Substitutions in a minibinder against a Branchiibius protein-tyrosine-phosphatase

The surface covered by the binder on this Branchiibius protein-tyrosine-phosphatase consisted mostly of loops, bordered by a helix bearing charged side chains. The binder was a 63-residue, three-helix protein. All structures and outcomes described here were computed by a predictive model, and none was measured.

Target sequence: MSGILVVCTGNVCRSPYVERLLAAALPGVSVSSAGTMALVGDDIEPRVKAQLLERGVNAMGFASRQLQPALAEGADLVITASREHQRKVLRMAPRAMRRTFTLRELADALAADAPVHADGSGLAGVVARAVALRGRGPSRSDDECTVPDPYGRPGEVVAAMSAYVDETLPPIIRAIEVAGTAPSTGQQ

Starting binder sequence: METAEERRNRLFYRALFELYRKYKDGFTPEMADEVRREVEAIPKKYKMSGTEKYQNIQLFNLQ

This is the structural model for those sequences.
């Protein structure tokens, strides 16, 4: 198994949103999602699904699923919606430490201007670069690393989730796109 | 078509999710015994077995 795994709690709001946006932006990359306490079998939350559809992003054929160790162990990159989710992933899959990031931390690492030598190409090279740059960005609180959770909450929280994701996804998408179109050099 | 095992699994994780949501913002120390009892009751109610399912519950419900 390979590709990107996105993790939140219920797998109906935050992780499906990020999954489907990444999949749309990165057609050559396998992207999936799971929940730490998933609403197994549910579709994407209706308001989140509507936002995806309004953006022209495929929101069909989704069914939430429970995070299992094998999913985290098999992923090339794990993106979590919070440090709490990150801790849970690492508890079940400790060897995934160097490829598991909160969305904010990953965005901070990949937004850095400084060139860094990192082994590997494609997605593996992006991950290696993110590890090398870990902790070099802004200092972030747990709350700042938490994607707003709209489940059971008013529409302004859905908008806050969308804004948070719009702010954090671009450097990640850009880094992966560049790695997919460049010769293998180990630089991102 | 959902099998009986799939339905039981779905209902189990839904119950766990709802309990997590009930207490995710915290609970008082005097509530701790009640919270533990509620957490422990869910696997019994759905007669869940299998080491992996219980390990996942313990991992995600603690803390």
């Amino acid at each position: 198994m390979s590709g990107i795994l996105v993790v939140c709690t219920g797998n109906v709001c935050r992780s499906p949103y990020v999954e489907r946006l990444l999949a749309a932006a990165l057609p050559g990359v396998s992207v999936s999602s799971a929940g730490t306490m998933a609403l197994v079998g549910d579709d994407i939350e209706p308001r989140v699904k509507a936002q995806l559809l309004e953006r022209g992003v495929n929101a069909m054929g989704f069914a939430s699923r429970q995070l299992q160790p094998a999913l985290a162990e098999g992923a090339d990159l794990v993106i979590t919606a919070s440090r709490e989710h990150q801790r849970k992933v690492l508890r079940m899959a400790p060897r995934a430490m160097r490829r598991t990031f909160t969305l904010r931390e990953l965005a901070d690492a990949l937004a850095a201007d400084a060139p860094v030598h990192a082994d590997g190409s494609g997605l593996a090279g992006v991950v290696a670069r993110a590890v090398a740059l870990r902790g070099r960005g802004p200092s972030r609180s747990d709350d700042e690393c938490t994607v707003p959770d709209p489940y059971g909450r008013p529409g302004e929280v859905v908008a806050a989730m969308s804004a948070y994701v719009d702010e954090t996804l671009p450097p990640i998408i850009r880094a992966i796109e560049v790695a997919g179109t460049a010769p293998s050099t180990g630089q991102q | 078509m959902e099998t009986a095992e799939e339905r039981r699994n779905r209902l189990f994780y839904r119950a766990l999710f709802e309990l997590y949501r009930k207490y995710k913002d915290g609970f008082t120390p005097e509530m701790a015994d009640e919270v533990r009892r509620e957490v422990e009751a869910i696997p019994k109610k759905y007669k869940m077995s299998g080491t992996e399912k219980y390990q996942n519950i313990q991992l995600f419900n603690l803390q």

Each trial was compared with the reference, meaning the best design up to that point, initially the starting binder. Substitutions always refer to the binder.

Trial 1 combined Leu16→Ala + Phe17→Leu + Glu18→Ala + Tyr20→Arg in helix 1. Leu16 had rested on target Met37, Phe17 on Thr9, Gly10, Leu39 and Tyr151, and Glu18 had grazed Tyr151. Tyr20 had contacted target Thr9 and Met37 and hydrogen-bonded to Glu84. The variant was predicted to bind worse and could not be placed reliably. Losing aromatic and nonpolar surface was a plausible cause, though no single substitution could be blamed.

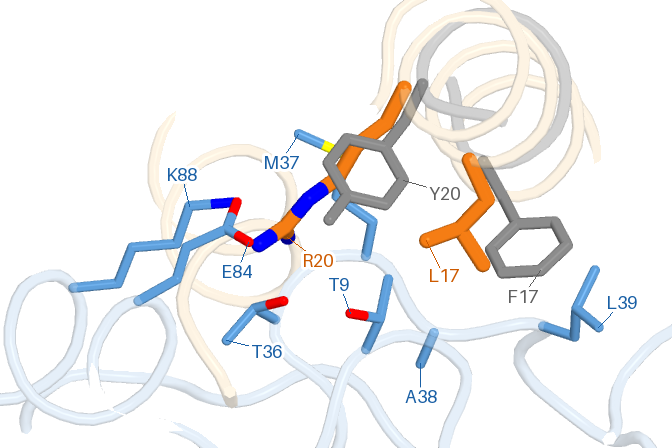
Phe17→Leu and Tyr20→Arg near target Thr9, Met37, Leu39 and Glu84, with old side chains gray, new ones orange and target residues blue. Only one of the repeated predictions is pictured each time, with dashes for its possible hydrogen bonds; the discussion ignores those that don't recur across predictions.

Trial 2 made Asn56→Glu, at a helix 3 position with no persistent target contact. It came out ahead in the prediction and became the reference. Glu56 also stayed clear of the target, but the pose shifted and binder Arg10 gained contact with target Gly41. Any benefit was presumably indirect.

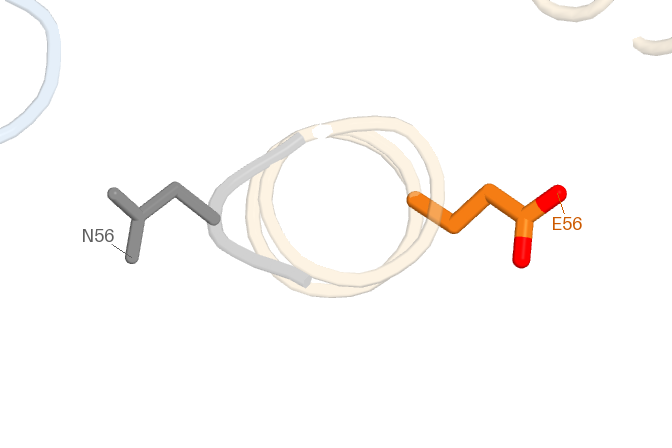
Asn56→Glu, with no target residue near enough to be drawn.

In trial 3, Glu18→Lys replaced a helix 1 residue that now hydrogen-bonded to target Tyr151. The substitution was expected to reduce affinity and was dropped. Lys18 found no stable partner, and the binder shifted, its Tyr13 moving from target Val40 to Gln66. Lysine cannot accept a hydrogen bond as a carboxylate does, which may explain the result.

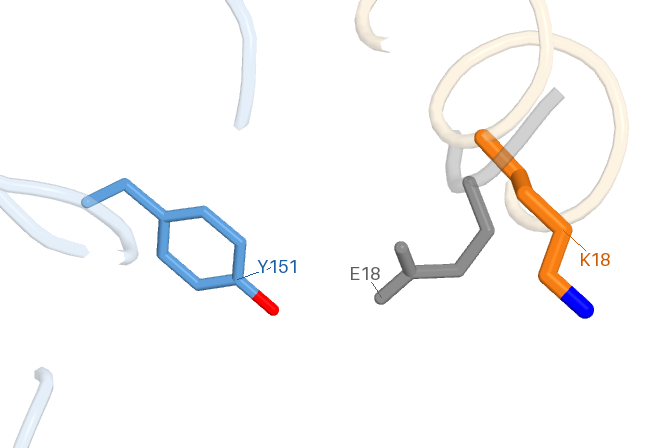
Glu18→Lys beside target Tyr151.

Trial 4 introduced Tyr13→Leu + Leu16→Val + Tyr54→His + Leu59→Asn. In helix 1, Tyr13 had lain against target Val40 and Leu16 had brushed Met37, while the two helix 3 residues had no lasting contact. By the model, this variant was far less likely to bind, and its position on the target was uncertain. Removing the ring from Val40 may have contributed, as may altered packing within the binder.

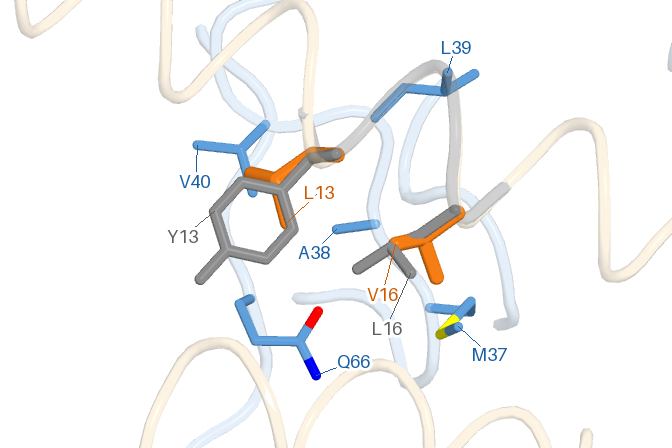
Tyr13→Leu and Leu16→Val near target Met37, Leu39 and Val40.

Trial 5 tested Ile57→Arg in helix 3, where isoleucine had made no regular contact with the target. This was predicted to be helpful and was carried forward. Arg57 had no consistent partner either, but binder Tyr54 now leaned on target Thr36 and Met37 and hydrogen-bonded to the Thr36 backbone, while Arg10 left Gly41. The gain may have reflected how helix 3 settled against this loop.

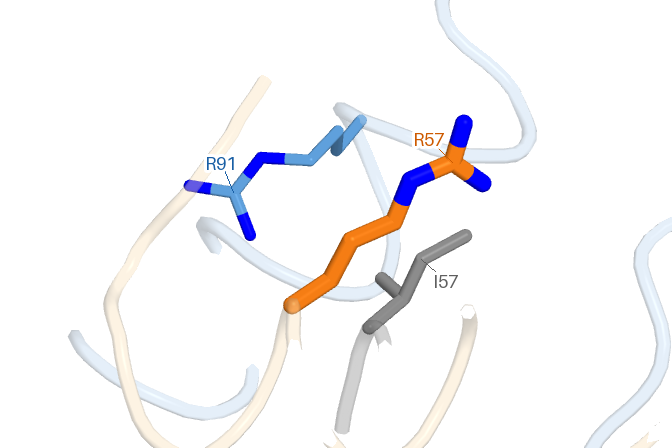
Ile57→Arg, shown with target Arg91.

Trial 6 altered helix 1 with Tyr13→Arg + Arg14→Leu + Glu18→Asp + Arg21→Ser. Tyr13 had touched target Val40, and Arg14 had lain on Leu39 while forming a salt bridge with Asp42. Glu18 and Arg21 had hydrogen-bonded to target Tyr151, and Arg21 had also paired with Asp149. The set was expected to reduce affinity sharply and yielded no dependable pose. Leucine and serine cannot pair with aspartates, so lost charge complementarity was one likely factor.

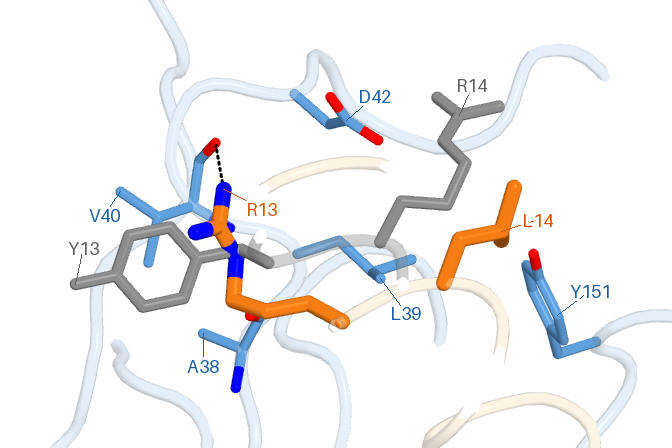
Tyr13→Arg and Arg14→Leu near target Leu39, Val40 and Asp42.

Trial 7 made Gln63→Glu at the binder's C-terminus, which had only grazed target Arg91. The variant came out far behind in the prediction, with no well-defined placement. The contacts did not explain this, since an acid near arginine would ordinarily be favorable.

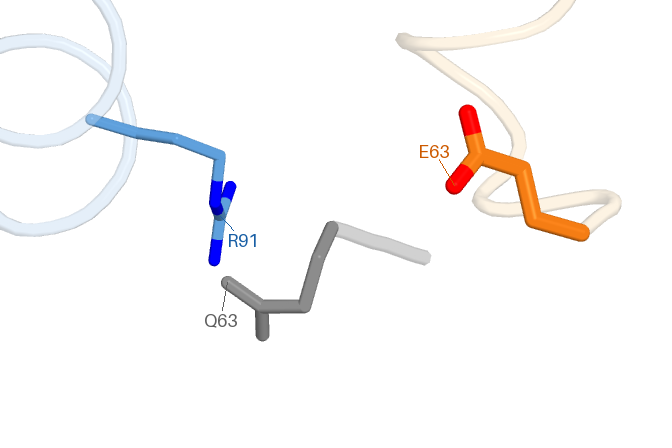
Gln63→Glu near target Arg91.

In trial 8, Gln58→Met replaced a helix 3 residue that had contacted target Met37 and Lys88 and hydrogen-bonded to the latter. The design was predicted to bind much better and became the reference. Met58 retained only the Met37 contact. Binder Arg57 now reached target Met37 and Gln66, and Phe60 reached Lys88, while Tyr54 lost its contacts. A flexible nonpolar side chain probably suited the target methionine better than an amide did, allowing helix 3 to reseat.

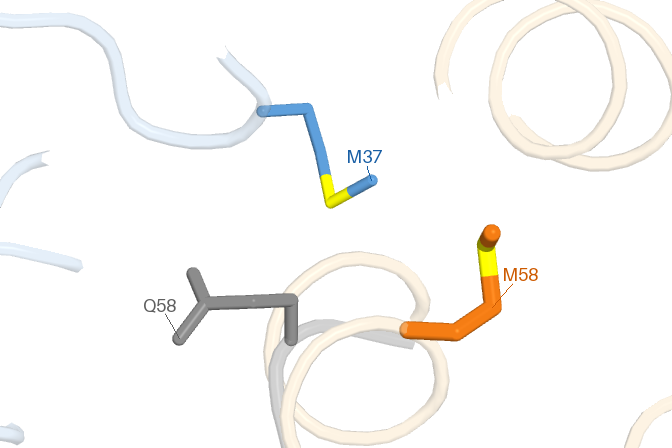
Gln58→Met beside target Met37.

Trial 9 examined Arg57→Gln, removing the arginine that lay against target Met37 and Gln66. The model predicted it to be harmful, so arginine stayed. Gln57 hydrogen-bonded to Gln66 but no longer reached Met37, and binder Asn61 lost a hydrogen bond to target Thr36. Arginine's length, which isoleucine also lacked, seemed more valuable than the new polar contact.

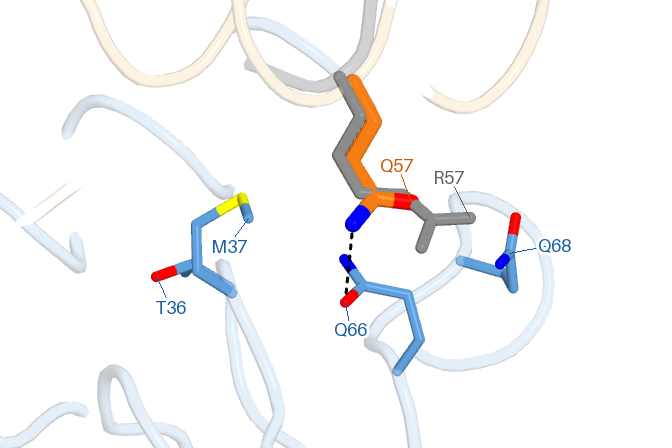
Arg57→Gln among target Thr36, Met37, Gln66 and Gln68.

Trial 10 placed Gly50→Asn in the loop before helix 3, which had no sustained target contact at this position. It was predicted to be harmless but no real improvement, and the reference stood. Asn50 likewise remained off the interface, consistent with the neutral result.

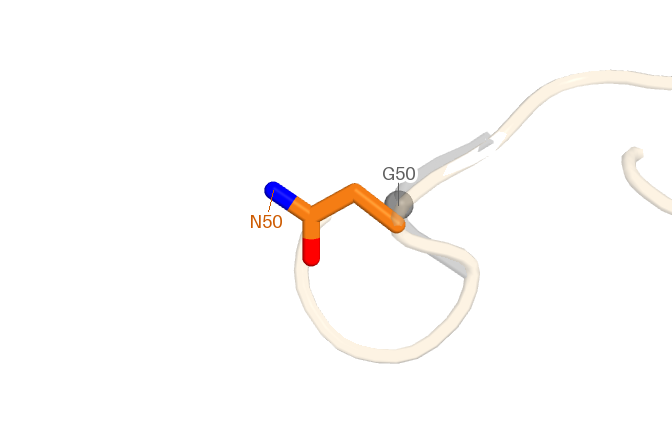
Gly50→Asn, with no target residue within drawing range.

Trial 11 combined Tyr13→Met + Phe17→Ile + Glu18→Phe + Asn61→Tyr. Tyr13 had covered target Leu39 and Val40, Phe17 had spanned Thr9, Gly10, Met37, Leu39 and Tyr151, and Glu18 had skimmed Tyr151. Asn61, in helix 3, had hydrogen-bonded to target Thr36 and Lys88 and touched Met37. Binding was predicted to be much worse, and no trustworthy pose emerged. Isoleucine probably covered less than phenylalanine, and tyrosine may have been too bulky for asparagine's polar niche, but these effects were not separated.

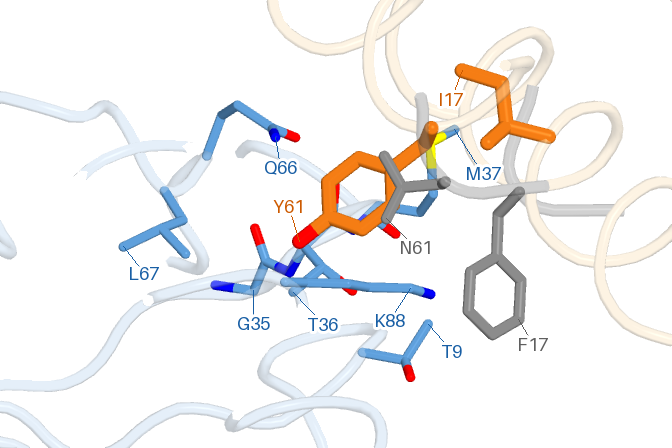
Asn61→Tyr and Phe17→Ile near target Thr9, Thr36, Met37 and Lys88.

Trial 12 made Tyr20→His in helix 1. The tyrosine had rested on target Thr9 and Met37 and hydrogen-bonded to Glu84 and Lys88. This variant was less likely to bind, by the model, and was set aside. His20 kept only Met37, a contact that binder Phe17 lost. Histidine was apparently too short to reach the charged residues of the target helix.

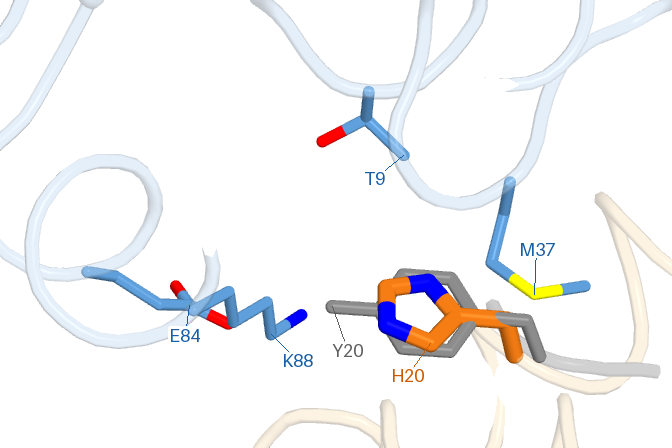
Tyr20→His among target Thr9, Met37, Glu84 and Lys88.

Trial 13 tested Met58→Tyr, where the methionine had nestled against target Met37. It came out behind in the prediction, and methionine was retained. Tyr58 made only glancing contact with Met37, suggesting that a rigid ring could not follow this surface as well as a flexible chain.

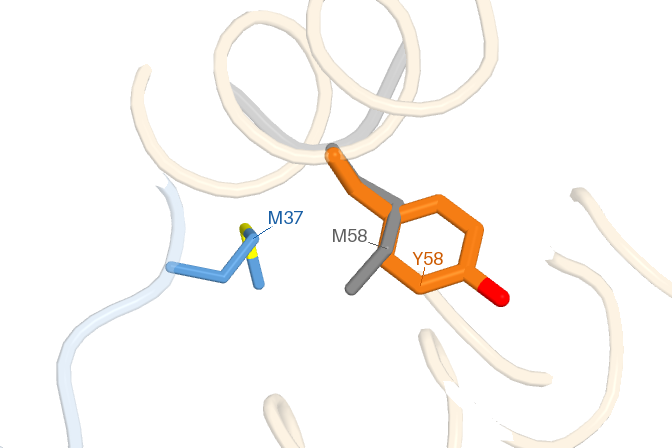
Met58→Tyr beside target Met37.

Trial 14 applied Tyr13→Met alone, replacing the ring that covered target Leu39 and Val40. A large reduction in affinity was expected, and the substitution was not kept. Met13 lost Val40 and merely brushed Ala38 and Leu39. Nonpolar character was apparently insufficient here, and this substitution could by itself have accounted for much of the trial 11 result.

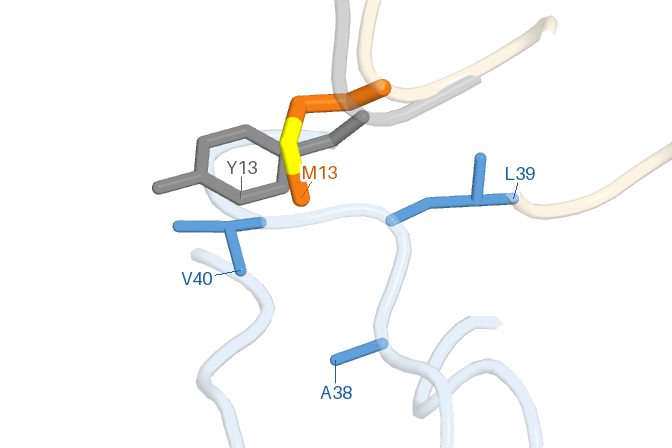
Tyr13→Met near target Ala38, Leu39 and Val40.

Trial 15 combined Tyr13→His + Pro43→Val + Gly50→Asn + Gln63→Glu. Tyr13 had lain on target Leu39 and Val40, and Gln63 had grazed Arg91, while Pro43 in helix 2 and Gly50 had no regular contacts. The combination was expected to enhance affinity and became the reference. His13 kept Val40, Glu63 still grazed Arg91, and Val43 and Asn50 stayed off the interface. Binder Arg10 regained target Gly41, whereas Phe17 lost Thr9, Tyr20 its hydrogen bond to Glu84, and Asn61 its packing against Lys88. Histidine may have preserved a useful flat ring, but no substitution could be credited individually. The harm predicted for Gln63→Glu in trial 7 evidently depended on context.

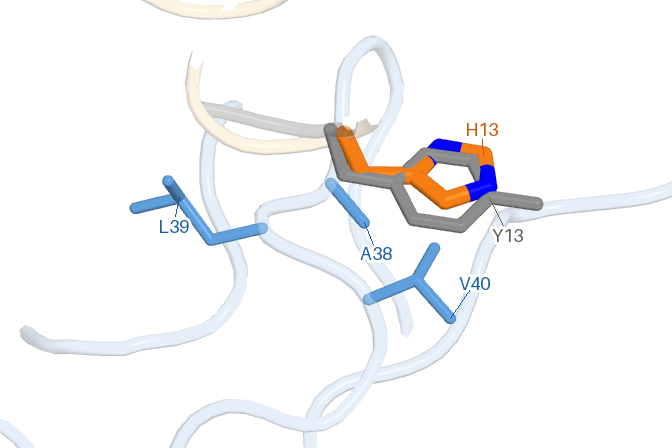
Tyr13→His near target Ala38, Leu39 and Val40.

The best design overall was that of trial 15, carrying Tyr13→His + Pro43→Val + Gly50→Asn + Asn56→Glu + Ile57→Arg + Gln58→Met + Gln63→Glu. It was predicted to bind far better than the starting binder, with a confidently modelled interface.

Final binder sequence: METAEERRNRLFHRALFELYRKYKDGFTPEMADEVRREVEAIVKKYKMSNTEKYQERMLFNLE

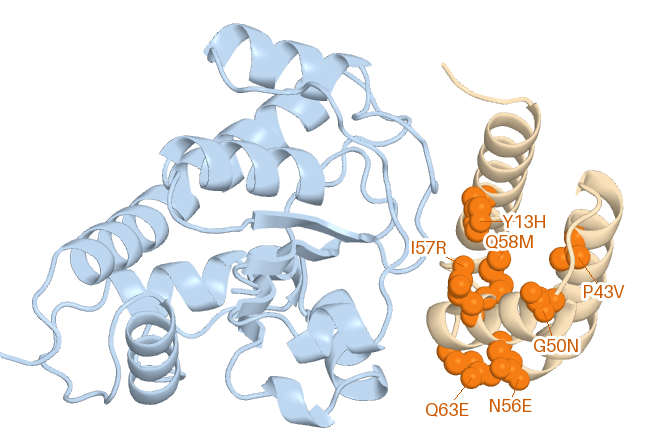
The final complex, with the target pale blue, the binder pale orange and side chains differing from the start as orange spheres.

The predictions favored a binder that surrounded target Met37, using flexible, nonpolar Met58, long Arg57 and Tyr20, whose hydroxyl also reached target Lys88. They favored an aromatic ring, tyrosine or histidine, at binder position 13 against target Val40, and a hydrogen-bond acceptor at position 18 near target Tyr151. The best design also retained Phe17 on target Gly10, Leu39 and Tyr151, Arg10 and Arg14 paired with Asp42, and Arg21 on Tyr151. Its Phe60 lay on target Lys88, Arg91 and Met92, and its small, polar Asn61 bonded to Thr36 and Lys88. These retained residues were never varied alone, so their individual importance was less certain. The predictions disfavored methionine at binder position 13, lysine at 18, histidine at 20, shorter side chains at 57, glutamine or tyrosine at 58, and replacing several helix 1 contact residues at once.